# Swapping residues in a nanobody against a Pseudomonas DUF1127 protein

The target is a DUF1127 domain-containing protein from Pseudomonas: MNRTTAHQLLLLLRRIRYSDPDRAFAQFMRFTGYVDALQDTGAYEAETLRRLDQLGLNAFAQRRGRNLVGE

The starting nanobody, numbered sequentially along its chain, is: QVQLVESGGGLVQAGGSLRLSCAASGRTSSIHVIGWFRQAPGKERESVAAIIWRRGYTHYADSVKGRFTISRDNSKNTVYLQMNSLKPEDTAVYYCAAARRLLGLPASDFDYWGQGTQVTVSS

Predicted complex (target, then binder):
């Protein structure tokens, strides 16, 4: 995985975790769209794509954008 | 280039059930997410449920969790919203919408919308 792709994935994951709660699912949709594009390149194993999906799901489950309720 | 047609709306008593259908046609290979939205009179449109097409993940608004189920039929390019334990506050026009895959930045927008189907829940 090149550095540009890795950087973009980290940015998208951070957006899921730290965006406003009203936008968290939209950010998750962006992340999964990026994973679909990576899948379409044929350059990534299924296990790698599953791990990326799990990272997105984890970020979404742990999101903190709810008006700073949990500092 | 994607057309969405909703069906299954109607009048139902509180506690009842309805199943909405969203049939997709056209260039459906570009679809990334299908979602259900609703808009009650005088209110902003809100997300109800979504399914991420190729990955199969689902998401629900807190107000419908445990009562509504989104699903798809791969053979028919059709998405369903099973609505159980309906309440008067579920009364709205329900819309099916589709979002295409986006790379890199930006807003993930729903590009295609159906015309909507009315759901009315009487008390």
């Amino acid at each position: 995985m090149n550095r540009t792709t890795a950087h973009q994935l980290l940015l998208l994951l951070r957006r899921i975790r730290y965006s406003d709660p009203d936008r968290a699912f939209a950010q998750f949709m962006r992340f999964t769209g990026y994973v679909d594009a990576l899948q379409d390149t044929g350059a990534y194993e299924a296990e790698t794509l599953r791990r990326l999906d799990q990272l997105g799901l984890n970020a979404f489950a742990q999101r903190r954008g709810r008006n700073l309720v949990g500092e | 280039q994607v057309q969405l047609v909703e069906s299954g709306g109607g009048l139902v008593q509180a506690g009842g059930s309805l199943r909405l259908s969203c049939a997709a046609s056209g260039r459906t290979s570009s679809i990334h997410v299908i979602g259900w939205f609703r808009q009650a009179p005088g209110k902003e449109r809100e997300s109800v449920a979504a399914i991420i097409w190729r990955r199969g993940y689902t998401h629900y608004a807190d107000s419908v969790k445990g009562r509504f189920t989104i699903s798809r039929d791969n053979s028919k390019n059709t998405v369903y919203l099973q609505m159980n334990s309906l309440k008067p506050e579920d009364t709205a026009v329900y819309y099916c919408a589709a979002a295409r895959r986006l790379l890199g930045l930006p807003a993930s927008d729903f590009d295609y919308w159906g015309q909507g189907t009315q759901v009315t829940v009487s008390s």

All structures here, and all verdicts on whether binding rises, falls or holds, come from computation rather than measurement.

## The arginines and the target's acidic patch

Round 1 makes the swaps R55Y and P106R. The binder's Arg55, in CDR2, forms salt bridges with target Asp36 and Asp53, hydrogen-bonds to Gln39 and rests against Val35. Pro106, in CDR3, only grazes target Arg30. The prediction: a worse binder. No reliable pose emerges, but tyrosine cannot replace the salt bridges, a plausible cost. The starting design remains the parent, the best so far.

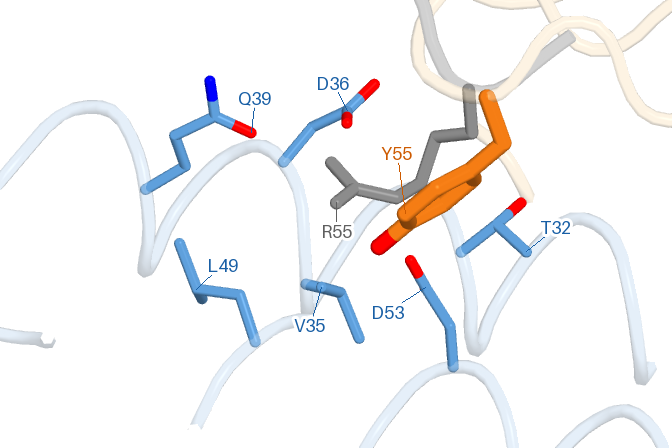
R55Y laid onto the parent's pose near target Asp36, Gln39 and Asp53, with the old side chain gray, the new one orange and target residues blue. Throughout, dashed lines are the polar contacts of just the one model drawn; a bond that most other predictions lack is treated as absent in the text.

Round 2 combines R54K and R101A. These arginines, in CDR2 and CDR3, each lie against target Asp36 and pair with Asp40. The likely result is a loss in affinity, so the parent stays. The variant's placement is uncertain. Alanine removes a charge and lysine offers fewer hydrogen bonds than arginine, so either could weaken the hold on Asp40.

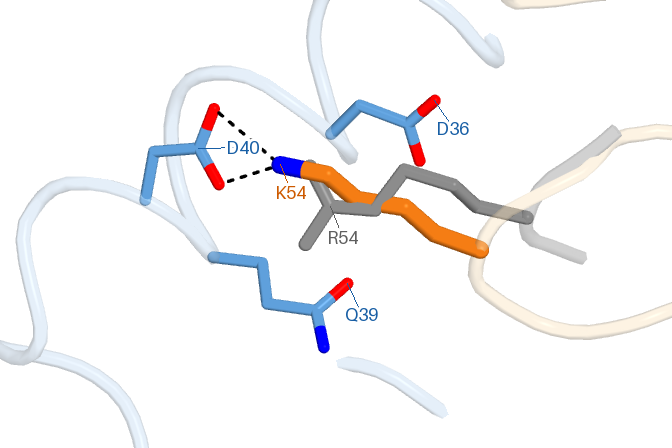
R54K beside target Asp36, Gln39 and Asp40.

## CDR1 and CDR3 along the target helix

Round 3 brings H32M, L103W and F110G. In CDR1, His32 hydrogen-bonds to target Thr32, Asp36 and the backbone of Met29 and Gly33. In CDR3, Leu103 touches target Ala37 and Phe110 touches Met29. Together, the swaps leave predicted binding about where it was, and none is kept. With no trustworthy pose, it is unclear why such drastic changes are tolerated.

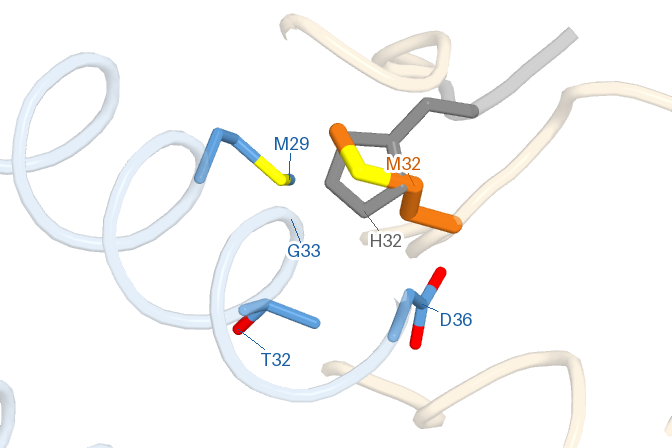
H32M near target Met29, Thr32, Gly33 and Asp36.

Round 4 pairs H32E with R54K, altering the histidine bonded to target Asp36 and an arginine paired with Asp40. The predicted call is reduced binding, and both are dropped. The pose is unresolved. Glutamate may be repelled by Asp36 where neutral methionine was not, although R54K has now appeared in both setbacks involving this position and could be responsible.

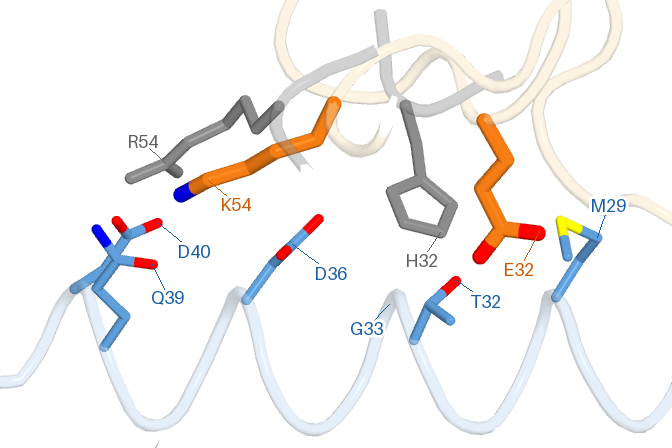
H32E and R54K near target Thr32, Asp36 and Asp40.

Round 5 tries R101I and P106G, replacing an arginine paired with target Asp40 and the proline at the edge of Arg30. Modelled binding deteriorates, and the parent stands. There is no dependable structure to inspect, but isoleucine cannot form a salt bridge, and glycine may loosen the loop.

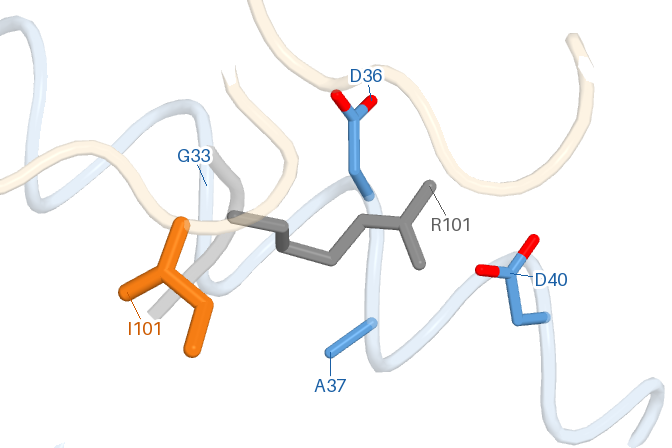
R101I beside target Asp36, Ala37 and Asp40.

Round 6 makes A107V, at a CDR3 alanine that just brushes target Arg30. The forecast: no real change in binding. Valine finds no lasting contact, while the binder's His32 loses its bond to the Gly33 backbone and Leu103 leaves Ala37. Those contacts appear to matter little, and the swap is set aside.

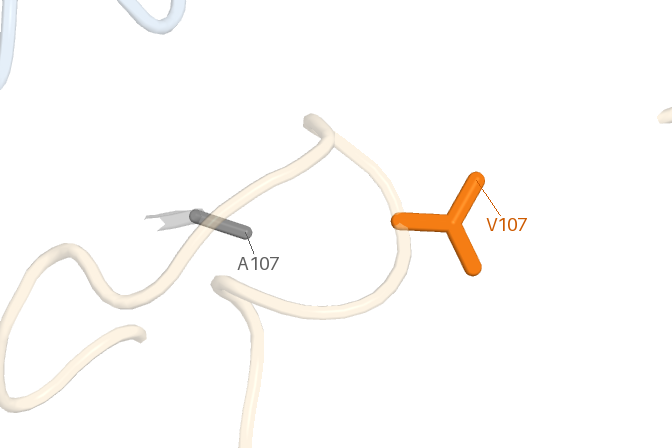
A107V, with the old binder laid onto the new pose and no target residue close enough to draw.

Round 7 tests F110Q alone, changing the ring that rests on target Met29. This probably makes no real difference to affinity, and it is not kept. The pose is uncertain, but with glycine also tolerated in round 3, the ring seems dispensable.

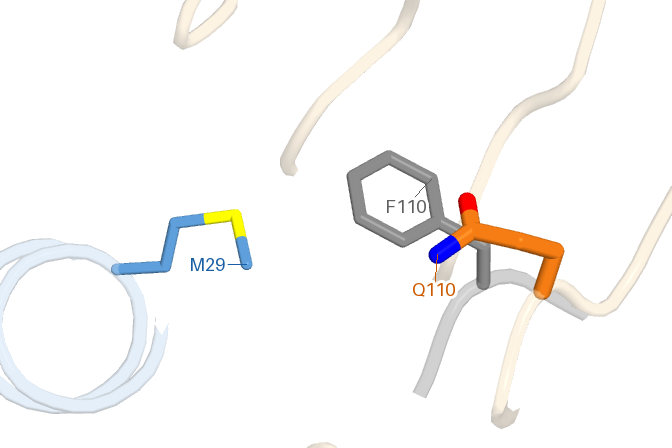
F110Q beside target Met29.

## CDR2 and the aromatic patch

Round 8 introduces Y57F and S108E. The binder's Tyr57, in CDR2, lies against target Phe28, Asp53 and Leu57 and hydrogen-bonds to Asp53. Ser108, in CDR3, has no consistent partner. The pair boosts predicted binding greatly and gives a new parent.

Phe57 gives up the hydrogen bond but keeps the packing and adds target Thr32. Glu108 forms a salt bridge with target Arg23 and touches Ala26, while Leu103 loses Ala37. A better-seated ring, the new charge pair or both could explain the gain.

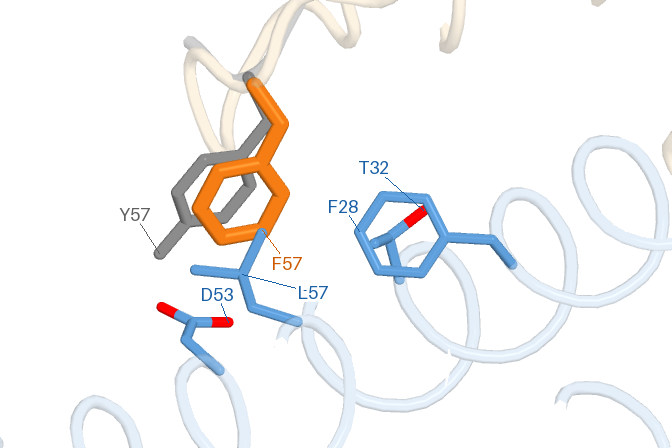
Y57F among target Phe28, Thr32, Asp53 and Leu57.

Round 9 applies R54A and R101D. In this parent, Arg54 pairs with target Asp40 and Arg101 with Asp36. The computed verdict is sharply reduced binding, so neither is retained. No convincing pose forms. Removing both positive charges and adding a negative one probably suits this acidic surface poorly.

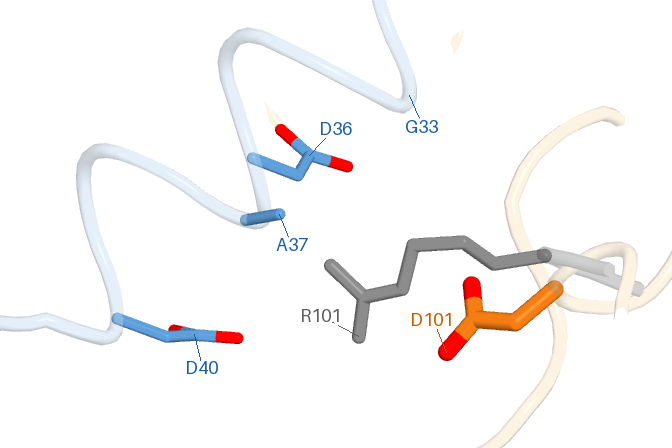
R101D laid onto the parent's pose near target Asp36 and Asp40.

Round 10 combines A50P, I52L and R54D. The binder's Ala50 touches target Phe25, Ile52 contacts Phe25, Phe28 and Thr32, and Arg54 pairs with Asp40. Predicted binding falls steeply, and the parent is unchanged. The model cannot place this variant with confidence. Aspartate would face like charges and proline could distort the strand leading into CDR2, so leucine's own effect is unknown.

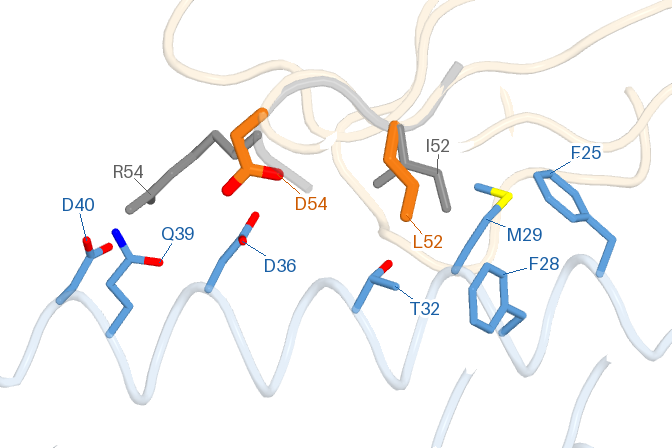
I52L and R54D laid onto the parent's pose near target Phe25, Phe28, Asp36 and Asp40.

Round 11 makes V33T, I52F and L102P. The binder's Val33 touches target Met29, Ile52 sits against Phe25, Phe28 and Thr32, and Leu102 has no stable contact. The prediction: a far better binder, which becomes the parent.

The pose shifts. Phe52 keeps the isoleucine's partners and adds target Met29, Pro102 settles against Met29 and Arg30, and Thr33 only skims Met29. The binder's Leu105 now reaches target Phe25 and Met29, while Ala50 leaves Phe25 and His32 loses its backbone bond to Met29 and its packing with Thr32. Fuller coverage of the nonpolar patch likely helps, though no single swap can be credited.

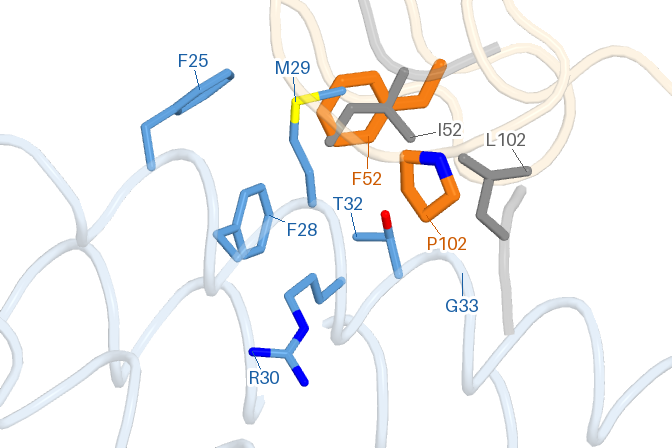
I52F and L102P against target Phe25, Phe28, Met29, Arg30 and Thr32.

## The rim of CDR3 and the ring in CDR2

Round 12 tries R101A, A107V and E108S. In the shifted pose, none of these binder residues holds a steady contact with the target. The likely outcome is a large loss in affinity, and all are discarded. The replacements make no firm contacts either, but Arg55 loses target Thr32 and Leu105 loses Met29. Direct contacts hardly explain a drop this large; the swaps may alter the shape of CDR3.

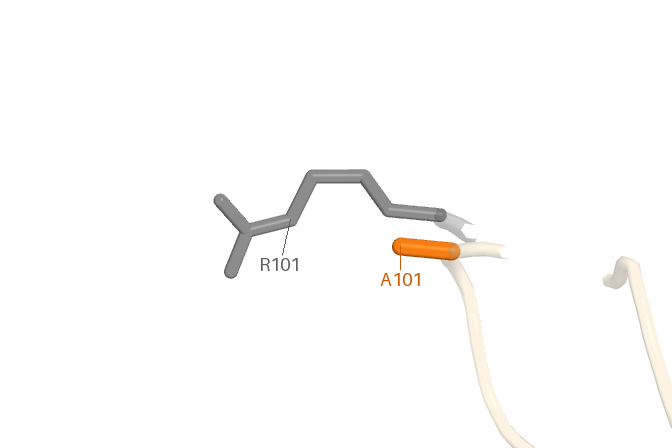
R101A, with no target residue close enough to draw.

Round 13 tests F57S, at the binder ring contacting target Phe28, Thr32, Asp53 and Leu57. This reduces predicted binding severely, so Phe57 stays. The binder adopts a different pose, with serine touching and hydrogen-bonding to Asp53 alone. Since tyrosine and phenylalanine both reach Phe28 and Leu57, ring packing appears more valuable here than a hydrogen bond.

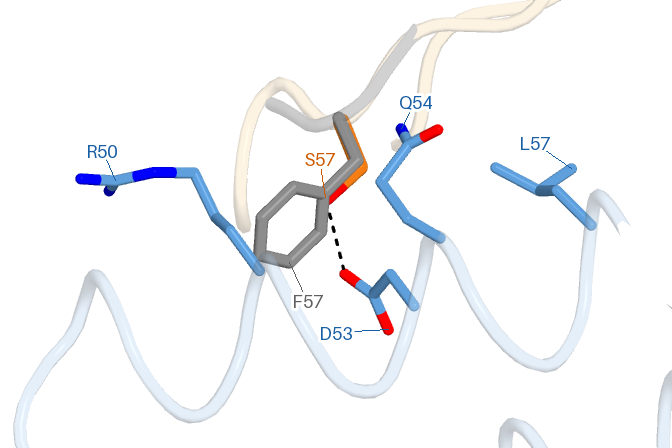
F57S, with the old binder laid onto the new pose, near target Arg50, Asp53, Gln54 and Leu57.

Round 14 makes P106S, at a proline that now lacks any regular target contact. The predicted call is enhanced binding, and this variant takes over as parent. Serine makes no steady contact either, so the contacts do not explain the gain. Arginine and glycine here accompanied losses, but only alongside other swaps and in an earlier parent.

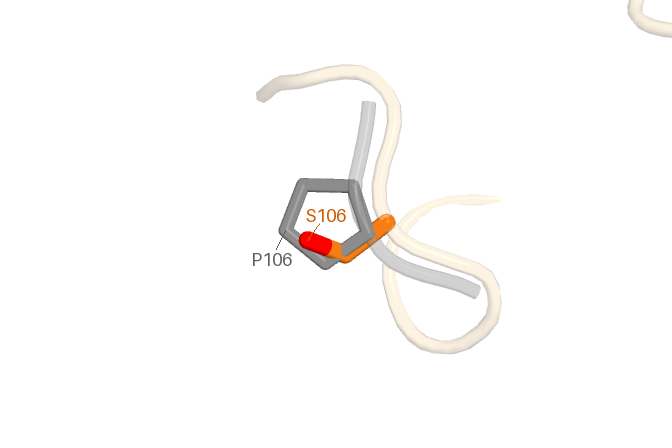
P106S, with no target residue near enough to be shown.

## Around target Phe25 and Met29

Round 15 pairs H59V with P102R. The binder's His59, in CDR2, leans on target Phe25, and Pro102 on Met29 and Arg30. Modelled binding deteriorates badly, and both are rejected. The pose is unreliable, but valine may fit Phe25 poorly, and arginine would bring a positive charge close to Arg30.

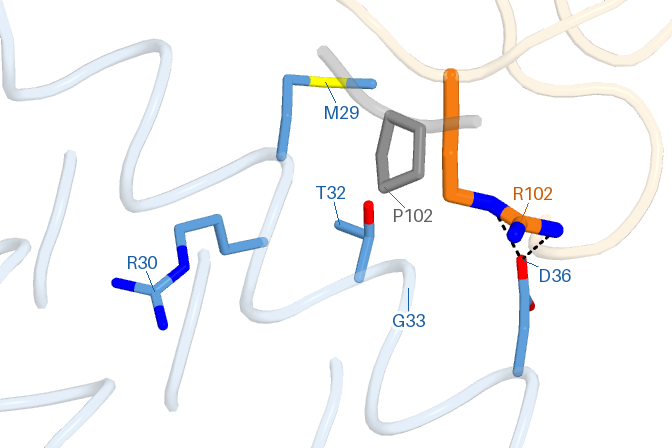
P102R near target Met29, Arg30 and Asp36.

Round 16 changes only the histidine beside target Phe25, with H59M. The forecast: a much worse binder, so His59 stays. No clear pose is found. This swap isolates the position and suggests that a flexible nonpolar chain cannot stand in for histidine's compact, polar ring.

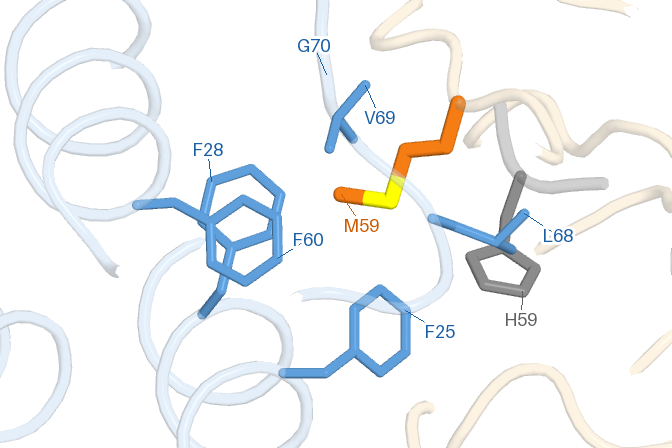
H59M near target Phe25, Phe28 and Phe60.

Round 17 puts tyrosines at the same sites, H59Y and P102Y, replacing contacts with target Phe25 and with Met29 and Arg30. Affinity probably drops a long way, and the parent holds. The binding mode is uncertain. An aromatic ring at 59 does not rescue this variant, perhaps because tyrosine is too large, although the loss of Pro102 may also be to blame.

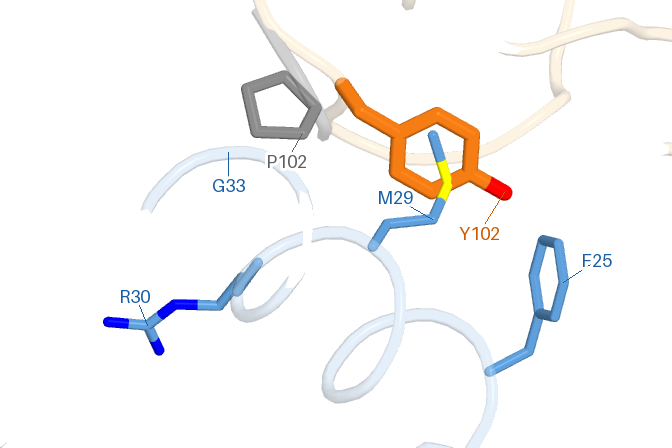
P102Y laid onto the parent's pose near target Phe25, Met29 and Arg30.

## The acidic patch and the middle of CDR3

Round 18 combines R54N, R55P and L105I. The binder's arginines bridge to target Asp40, Asp36 and Asp53, and Leu105 covers Phe25 and Met29. The swaps cut predicted binding heavily and are not kept. No credible pose results. Losing the salt bridges is the likeliest cause, though proline may also bend CDR2 and isoleucine may pack differently.

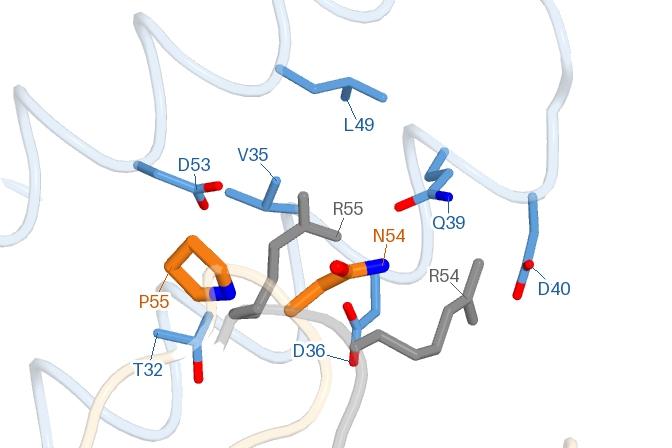
R54N and R55P laid onto the parent's pose near target Asp36, Gln39, Asp40 and Asp53.

Round 19 tries L103F, at a leucine in only faint contact with target Met29. The computed verdict is essentially unchanged binding, so Leu103 stays. Phenylalanine merely brushes target Ala26 and Met29. As tryptophan was also tolerated in round 3, this position seems to have room for bulk but little use for it.

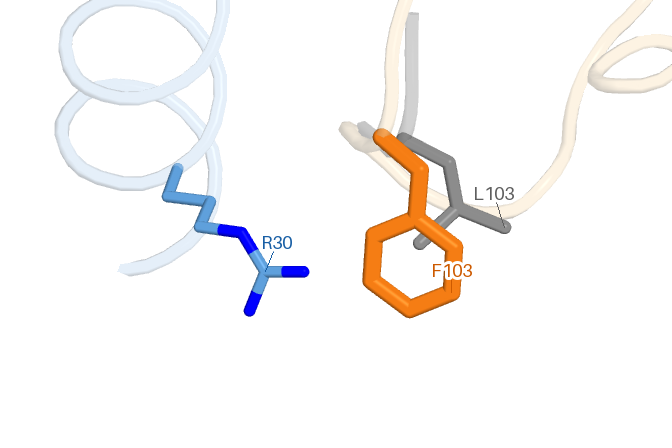
L103F near target Arg30.

## What this target wants from a binder

The best design comes from round 14 and carries V33T, I52F, Y57F, L102P, P106S and S108E. It has a confidently modelled interface and is predicted to bind far better than the starting nanobody.

Its sequence is: QVQLVESGGGLVQAGGSLRLSCAASGRTSSIHTIGWFRQAPGKERESVAAIFWRRGFTHYADSVKGRFTISRDNSKNTVYLQMNSLKPEDTAVYYCAAARRPLGLSAEDFDYWGQGTQVTVSS

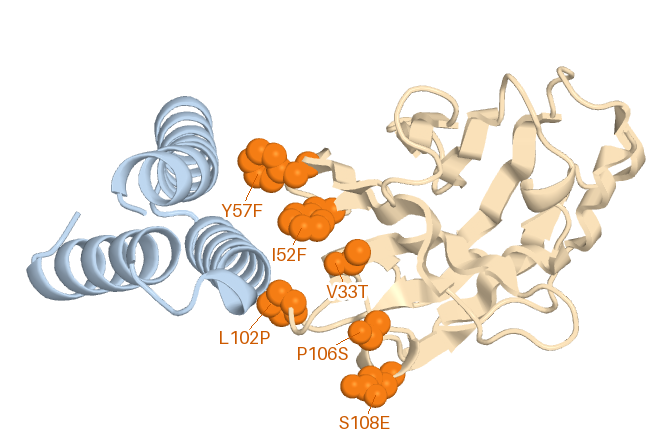
The final complex, with the target pale blue, the binder pale orange and side chains that differ from the start as orange spheres.

The predictions favor close packing over the target's helical patch of Phe25, Phe28, Met29, Thr32 and Leu57. The binder supplies this with phenylalanines at 52 and 57, proline at 102, leucine at 105 and histidine at 59. The evidence is most direct for Phe57 and His59, where single swaps cause large predicted losses.

Next to that patch, the predictions favor arginines at binder positions 54 and 55, facing target Asp36, Asp40 and Asp53. Every variant that replaces either is predicted to bind worse, though always with other swaps present. Serine is preferred to proline at 106, and Arg101 and Glu108 seem worth keeping, although none of these ends up in steady contact. Binder positions 103, 107 and 110 look tolerant in the parents where they were tested alone.

The changes to avoid, by these predictions, are acidic side chains facing the aspartates, loss of the CDR2 arginines, a small polar residue at 57 and replacement of His59.